User: What is the target, and where does the binder sit? The binder is a nanobody, numbered sequentially along its chain.

Target: MPLYTEEFAVAVSRSSEWSAHSHIYLKELKDLSLVLFPNNHHCRKLINSYCEDQGFDLKPVIETSAMISLKRLVKNNIGGTVLPRTVLQTWDDRYYHIVSLVEPTPERDIGIVYRSDKFLGQAGKRFISSVQERFK

Starting nanobody: EVQLVESGGGLVQPGGSLRLSCAASGRTSSIYAMGWFRQAPGQEREFVALINWDSGSTDYSDSAKGRFTISRDNAKNTVYLQMNSLKPEDTGVYFCAAWVKGTKIFAYWGQGTQVTVSS

This is the structural model for those sequences.
């Protein structure tokens, strides 16, 4: 049961040649130097699946699961990265630029996972409703 | 087609110092940046420091800042990591990395040098 849909975008250093672009096509990711989370990260798995559908695999120059390290590598123009726009919007725009990914735009649903075959009491229904209101 | 050779690792007591070296050879003219990463057993490789070859600017992880200094010798294609005030949590294999600019940035890695900080 999705609460909202979240699109992915590219973050690059302000000094990157890509920072002047209004958008990046998904297929162009193979032409970027990338710093990414490892393959076991759910954001990485989602991006991988979109790229596989376009007939290519991502080959990042560095993988790291540490967000702080990833941000420093992007800031120093070692490569761009691909993350949810809502995450990237928190990054300091003096150093980073967000570029839209298009054709297609990778997206994920954010939601609550529960069993549909399980009886939900009044408390369970109120909990789900309050979480949904928080993310409107 | 860049080869990296690290040296300078070893066993040191807490509070001690080590200086790591990484010499690059081969097609080094396109080196864009060099840096250091480390990996403790059972942990993922983490960023320590980098130096941009063109500008000379440096950056450090929070754990390295104030204790470690990255520097370079352009004539020797060598990067150094001076590590001071070493702590047991600095123990790990330290890898040198070089980023080489071509049609895109390619990364090369050294084999690593062991740093052990224990009494």
């Amino acid at each position: 049961m999705p609460l909202y849909t979240e699109e992915f975008a590219v973050a690059v250093s302000r000094s990157s040649e890509w920072s002047a672009h209004s958008h990046i096509y998904l297929k162009e990711l193979k032409d970027l130097s990338l710093v990414l989370f490892p393959n076991n990260h759910h954001c990485r798995k989602l991006i991988n699946s979109y790229c596989e559908d376009q007939g290519f695999d991502l080959k990042p120059v560095i993988e790291t699961s540490a967000m702080i390290s990833l941000k420093r590598l992007v800031k120093n123009n070692i490569g761009g990265t691909v993350l949810p726009r809502t995450v990237l919007q928190t990054w300091d725009d003096r150093y980073y630029h967000i570029v839209s990914l298009v054709e297609p735009t990778p997206e994920r649903d954010i939601g609550i996972v529960y069993r549909s075959d399980k009886f939900l009491g009044q408390a369970g229904k109120r909990f789900i409703s309050s979480v949904q209101e928080r993310f409107k | 087609e860049v080869q990296l050779v690290e040296s300078g690792g070893g066993l040191v007591q807490p509070g001690g110092s080590l200086r790591l070296s990484c010499a690059a050879s081969g097609r080094t003219s396109s080196i864009y940046a060099m840096g250091w990463f480390r990996q403790a057993p059972g942990q993922e490789r983490e960023f320590v420091a980098l130096i941009n070859w063109d500008s000379g600017s440096t950056d450090y992880s929070d754990s390295a800042k104030g204790r470690f200094t990255i520097s370079r010798d352009n004539a020797k294609n060598t990067v150094y990591l001076q590590m001071n005030s070493l702590k047991p949590e600095d123990t790990g294999v330290y890898f040198c990395a070089a980023w080489v600019k071509g049609t895109k940035i390619f990364a090369y890695w050294g084999q690593g040098t062991q740093v052990t900080v224990s009494s």

Model: It is the substrate-binding protein of a LysR family transcriptional regulator from Cohnella sp. The site includes a helix bearing R72, L73 and N76, neighbouring N77 and I78, the stretch from K59 to S65, and the region around S33. All structures and outcomes here are predictions, not measurements. Each candidate is compared with the template, the best design so far.

User: Take L50→I in CDR2 and K104→R in CDR3. L50 rests against target N76 and I78, and K104 hydrogen-bonds to target K30's backbone. Do they undermine what the template does well?

Model: No, they are predicted to build on it, and both carry forward. Those contacts persist, and binder D59 gains a salt bridge to target K75. A subtly better fit may be responsible, but neither mutation can be credited alone.

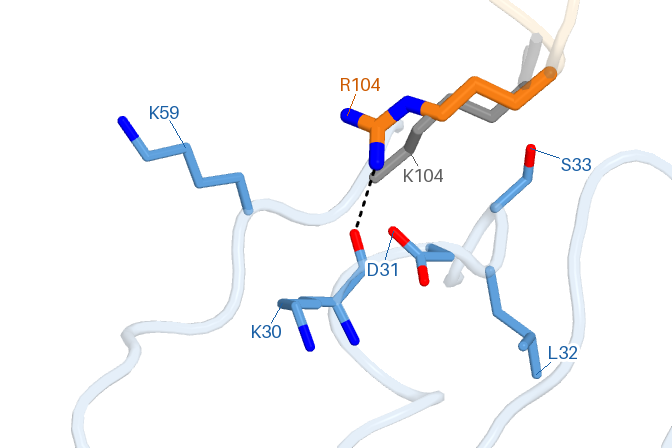
K104→R beside target K30 to S33 and K59, with the old side chain gray, the new one orange and the target blue. Throughout, dashed lines are the polar contacts of just the one model drawn; a bond that most other predictions lack is treated as absent in the text.

User: Binder Y32, in CDR1, touches target N77 and I78. Binder D59, in CDR2, forms salt bridges with target R72 and K75 and a hydrogen bond with N76. Would Y32→H with D59→W bind less well?

Model: Yes, far less well in the prediction, with no reliable pose. Tryptophan cannot pair with those positive charges, and histidine has less reach than tyrosine. Either could matter.

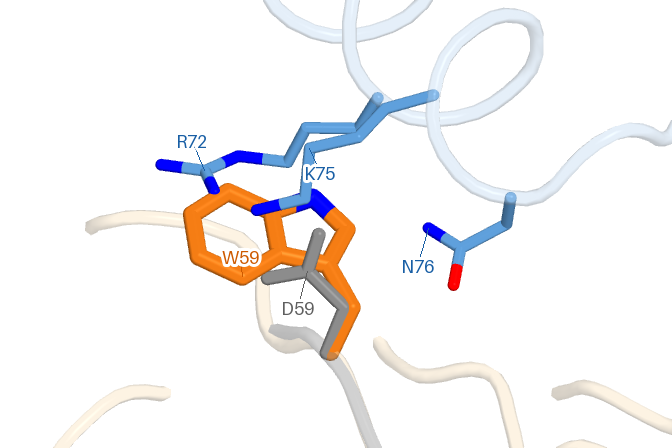
D59→W, overlaid on the earlier pose, near target R72, K75 and N76.

User: Do S57→I and W99→F improve or worsen binding? S57 has no lasting target contact, while W99, in CDR3, lies against target L73 and I78.

Model: They greatly improve predicted binding and enter the template. F99 packs against target V61 and I78, and binder R104 now reaches target L32. The smaller ring may fit this hydrophobic patch better. I57 also makes no lasting contact, though it could help indirectly.

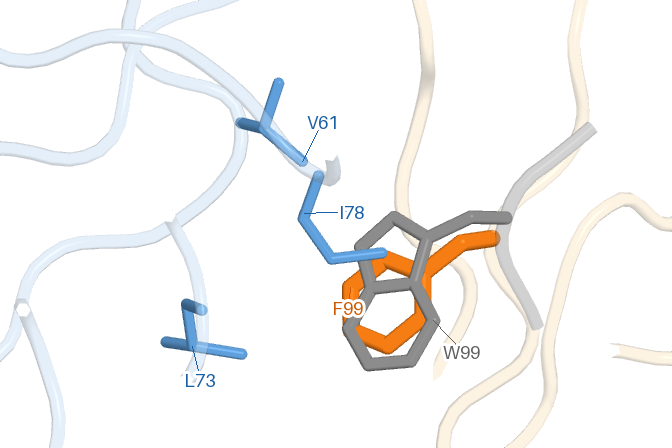
W99→F among target V61, L73 and I78.

User: Will D59→V and F99→S engage the target more strongly? They replace the partner of target R72 and K75, and the ring on V61 and I78.

Model: No, far less strongly, the prediction suggests, and no dependable pose emerges. Losing a charge pair and hydrophobic bulk together probably weakens two parts of the interface.

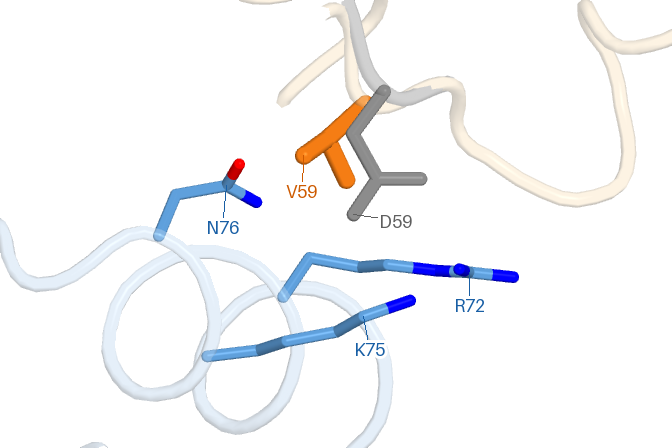
D59→V, overlaid on the earlier pose, near target R72, K75 and N76.

User: At those same positions, are D59→Y and F99→V bad news?

Model: Yes, predicted binding suffers badly, and the placement is uncertain. Tyrosine can hydrogen-bond but lacks the charge, while valine may be too short to replace the ring.

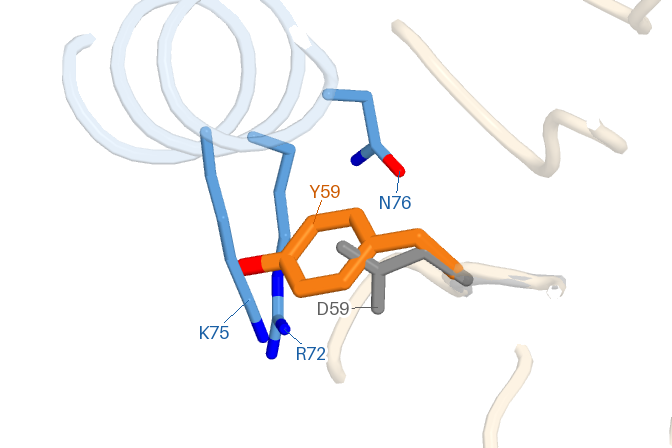
D59→Y, overlaid on the earlier pose, near target R72, K75 and N76.

User: Characterise A33→N with I50→V. Binder A33 only grazes target I78, and I50 touches N76 and I78.

Model: Very unfavourable for predicted binding. Binder N33 contacts I78 and hydrogen-bonds to N76's backbone, and F99 gains target I62. However, V50 and Y32 both lose I78, R104 loses L32, and I105 loses V61. The new contacts apparently cannot repay that lost packing.

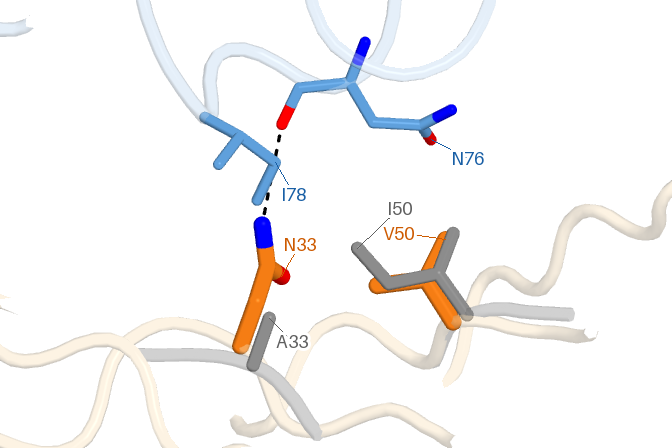
I50→V and A33→N beside target N76 and I78.

User: F99 covers target V61 and I78, while R104 touches D31, L32 and K30's backbone. Do F99→A and R104→K undermine the template?

Model: Yes, severely, by prediction, leaving no trustworthy pose. Lysine keeps the charge, so the likelier cause is the gap left by shrinking a ring to a methyl group.

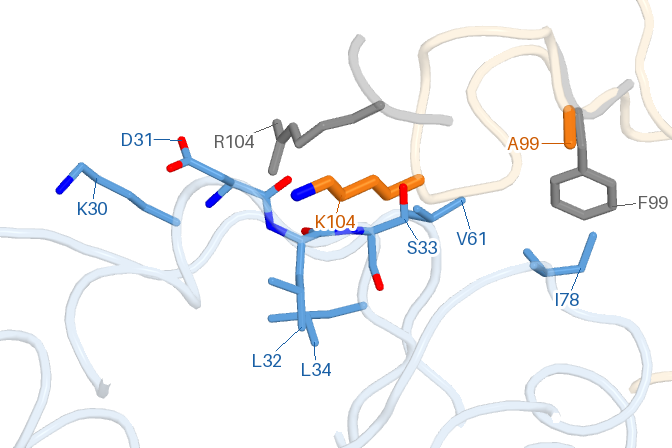
R104→K and F99→A, overlaid on the earlier pose, near target K30 to L34, V61 and I78.

User: Would Y32→T with D59→N bind less well? Y32 currently leans on target N77 and I78, and D59 meets R72, K75 and N76.

Model: Yes, it is expected to bind far less well, and its pose is unresolved. Asparagine keeps aspartate's shape without its charge, hinting that charge matters, though losing the tyrosine ring could also explain this.

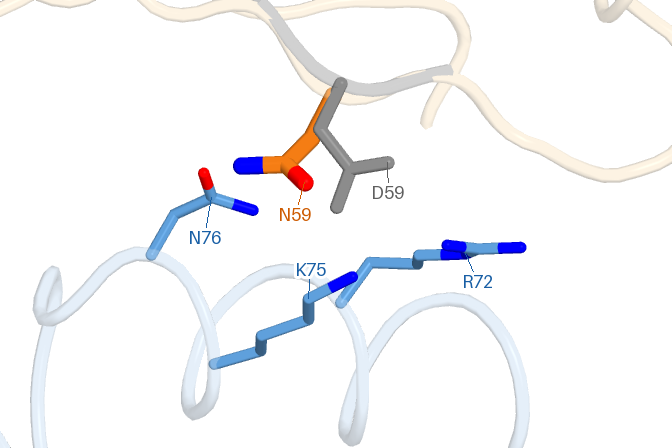
D59→N, overlaid on the earlier pose, near target R72, K75 and N76.

User: Do W53→L and R104→K improve or worsen things? W53, in CDR2, has no persistent target contact, and R104 lies along target K30 to L32.

Model: They worsen predicted binding. K104 keeps arginine's contacts, L53 makes no persistent ones, and F99 adds target I62, so the contacts do not explain the decline.

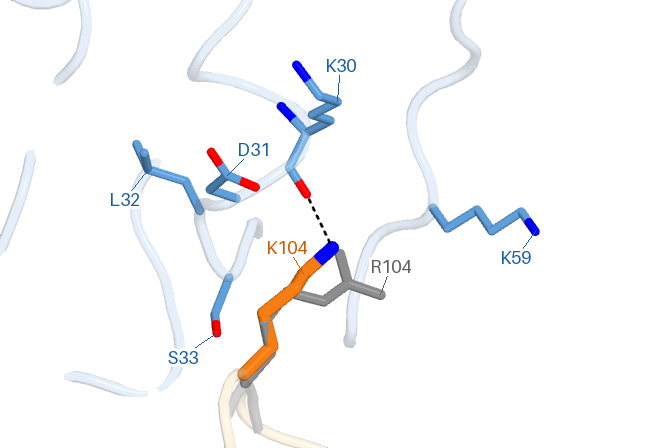
R104→K beside target K30 to S33 and K59.

User: In CDR3, I105 touches target S33, V61 and I78, and A107 just brushes V61. Will I105→L and A107→L engage the target more strongly?

Model: Yes, more strongly in the prediction, so both join the template. L105 keeps V61, I78 and a backbone hydrogen bond to S33, while L107 reaches target I62. Broader hydrophobic coverage plausibly outweighs R104's lost bond to target K30.

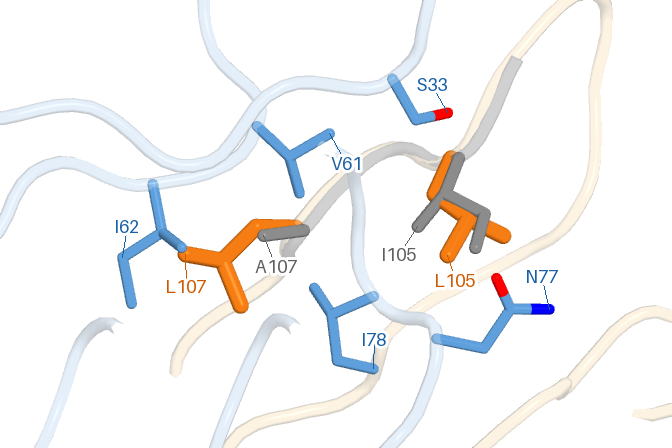
I105→L and A107→L among target S33, V61, I62, N77 and I78.

User: Are I50→L and L105→A bad news? I50 sits on target N76 and I78, and L105 on V61 and I78.

Model: Yes, modelled binding drops sharply. L50 keeps both contacts, but A105 no longer reaches I78. Binder Y32 exchanges its N77 contacts for a bond to I78's backbone, and F47 loses target L73. Shortening 105 may loosen the surrounding fit.

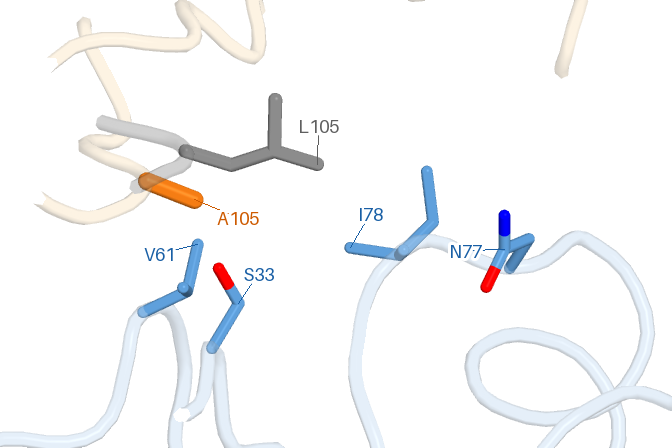
L105→A near target S33, V61, N77 and I78.

User: Characterise Y32→W with L105→V. Y32 hydrogen-bonds to target N77 and shares I78 with L105.

Model: Strongly unfavourable as computed, with no convincing pose. Tryptophan is bulkier and lacks the hydroxyl, and valine is shorter, so both may disturb the fit around I78.

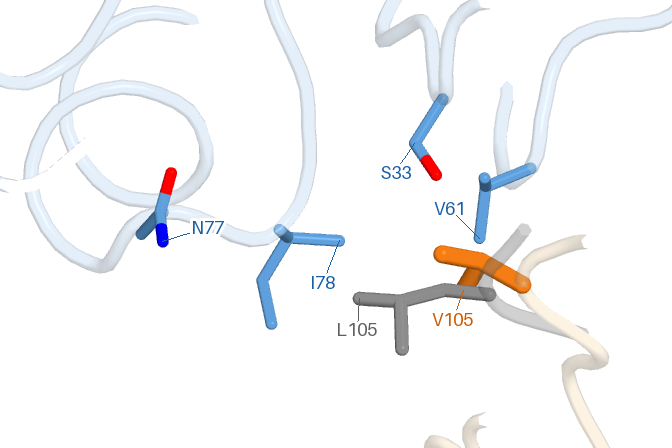
L105→V, overlaid on the earlier pose, near target S33, V61, N77 and I78.

User: Y32 meets target N77 and I78, and D59 now meets R72 and N76. Do Y32→E and D59→G undermine the template?

Model: Yes, predicted binding falls steeply and the nanobody docks differently. E32 merely skims target I62 and E63, and G59 skims S33 and V61. The replaced residues probably help set the orientation.

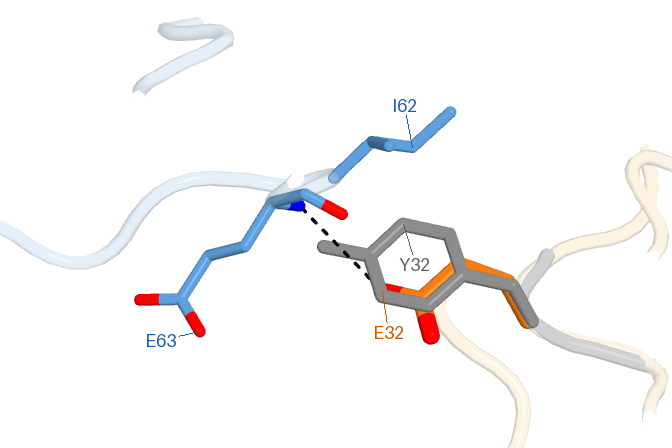
Y32→E near target I62 and E63, with the earlier binder overlaid on the candidate's pose.

User: Would Y32→E with F99→L bind less well? Both existing rings touch target I78.

Model: Yes, far less well by prediction, with no settled pose. Glutamate brings a charge towards a hydrophobic surface, and leucine lacks a flat ring. Their effects cannot be separated here.

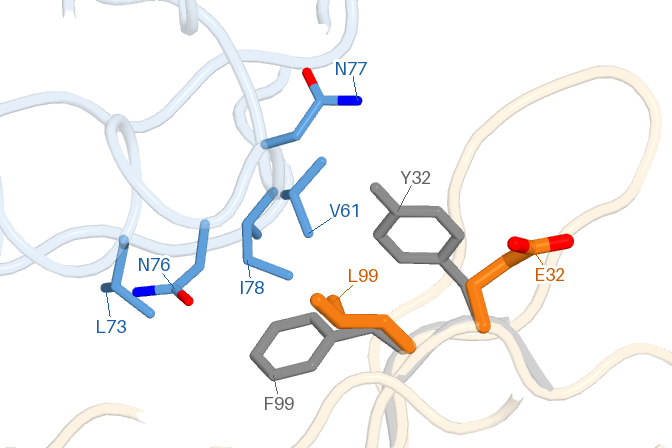
F99→L and Y32→E, overlaid on the earlier pose, near target V61, L73, N76, N77 and I78.

User: Do D59→F and L105→F improve or worsen binding? D59 pairs with target R72, and L105 covers V61 and I78.

Model: They greatly worsen predicted binding, and no credible pose results. The charge pair is gone, and a ring at 105 may crowd its neighbours.

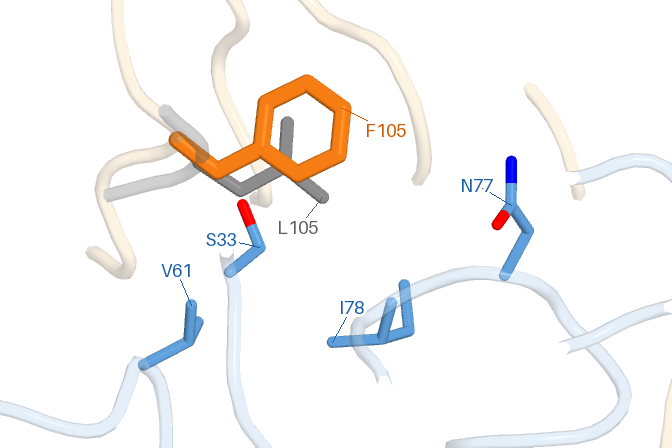
L105→F, overlaid on the earlier pose, near target S33, V61, N77 and I78.

User: R104 now touches target S33 and hydrogen-bonds to K59's backbone, while L105 spans V61 and I78. Will R104→K and L105→T engage the target more strongly?

Model: No, they are expected to bind less strongly. K104 shifts to target K30 and D31. T105 keeps V61 and the S33 bond, but trades packing on I78 for a hydrogen bond to its backbone. Binder Y32 retains only a bond to N77's backbone at that residue. Polar contacts seem a poor substitute for covering I78.

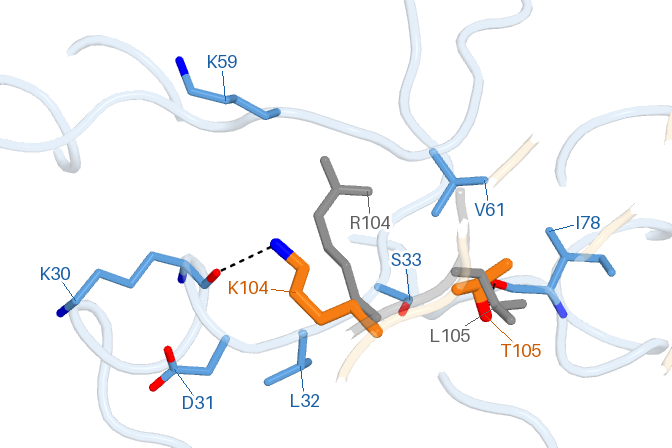
R104→K and L105→T near target K30 to S33, K59, V61 and I78.

User: Are Y32→N and F99→Y bad news? Y32 lies on target N77 and I78, and F99 on V61 and I78.

Model: Yes, computed binding suffers heavily and the docking is uncertain. Asparagine gives up the ring at 32, and the added hydroxyl at 99 may lack a partner.

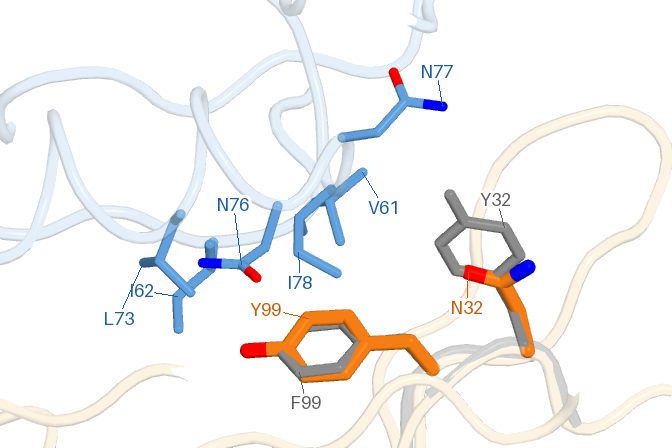
F99→Y and Y32→N, overlaid on the earlier pose, near target V61, I62, L73, N76, N77 and I78.

User: Characterise D59→P with L105→F, replacing the contacts to target R72 and N76, and to V61 and I78.

Model: Highly unfavourable in the prediction, without a reliable pose. Proline removes the charge and may distort the backbone, while phenylalanine may again be too bulky.

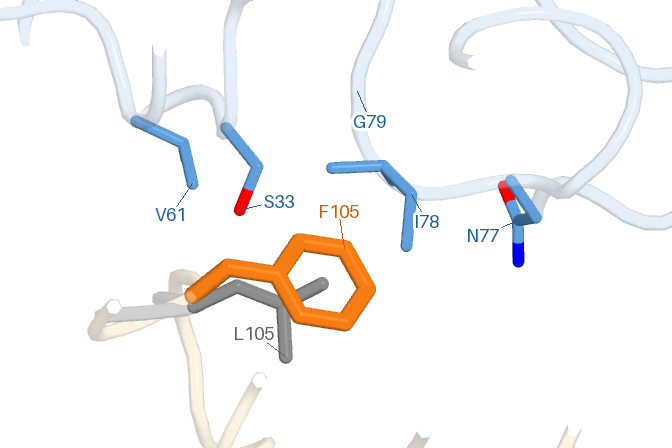
L105→F, overlaid on the earlier pose, near target S33, V61 and N77 to G79.

User: Which design comes out best, and what does this target want?

Model: The best carries L50→I, S57→I, W99→F, K104→R, I105→L and A107→L. It is predicted to bind far better than the start, with a confidently modelled interface.

Final nanobody: EVQLVESGGGLVQPGGSLRLSCAASGRTSSIYAMGWFRQAPGQEREFVAIINWDSGITDYSDSAKGRFTISRDNAKNTVYLQMNSLKPEDTGVYFCAAFVKGTRLFLYWGQGTQVTVSS

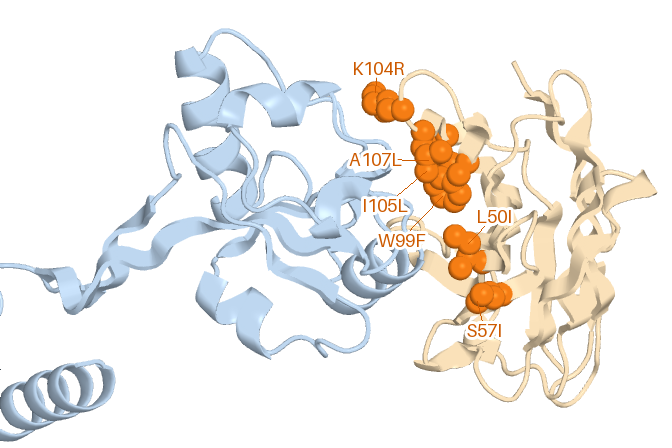
The final complex, with the target pale blue, the binder pale orange and the changed side chains as orange spheres.

The predictions favour close hydrophobic coverage of target V61, I62 and I78. Binder I50, F99 and L105 gather around I78, while L107 joins framework F37 and W109 on I62. Tyrosine suits binder position 32, offering both packing and a hydrogen bond to target N77, and arginine is the preferred residue at 104.

Target R72 appears to want acidic partners, supplied by binder D59 and D62. The unchanged framework also contributes F47 against target R72 and L73, and E44 hydrogen-bonded to T64 and S65.

The predictions argue against neutralising D59, replacing Y32, putting small or polar residues at 99, or moving far from leucine's size at 105. Because mutations always come in pairs here, these individual preferences remain inferences.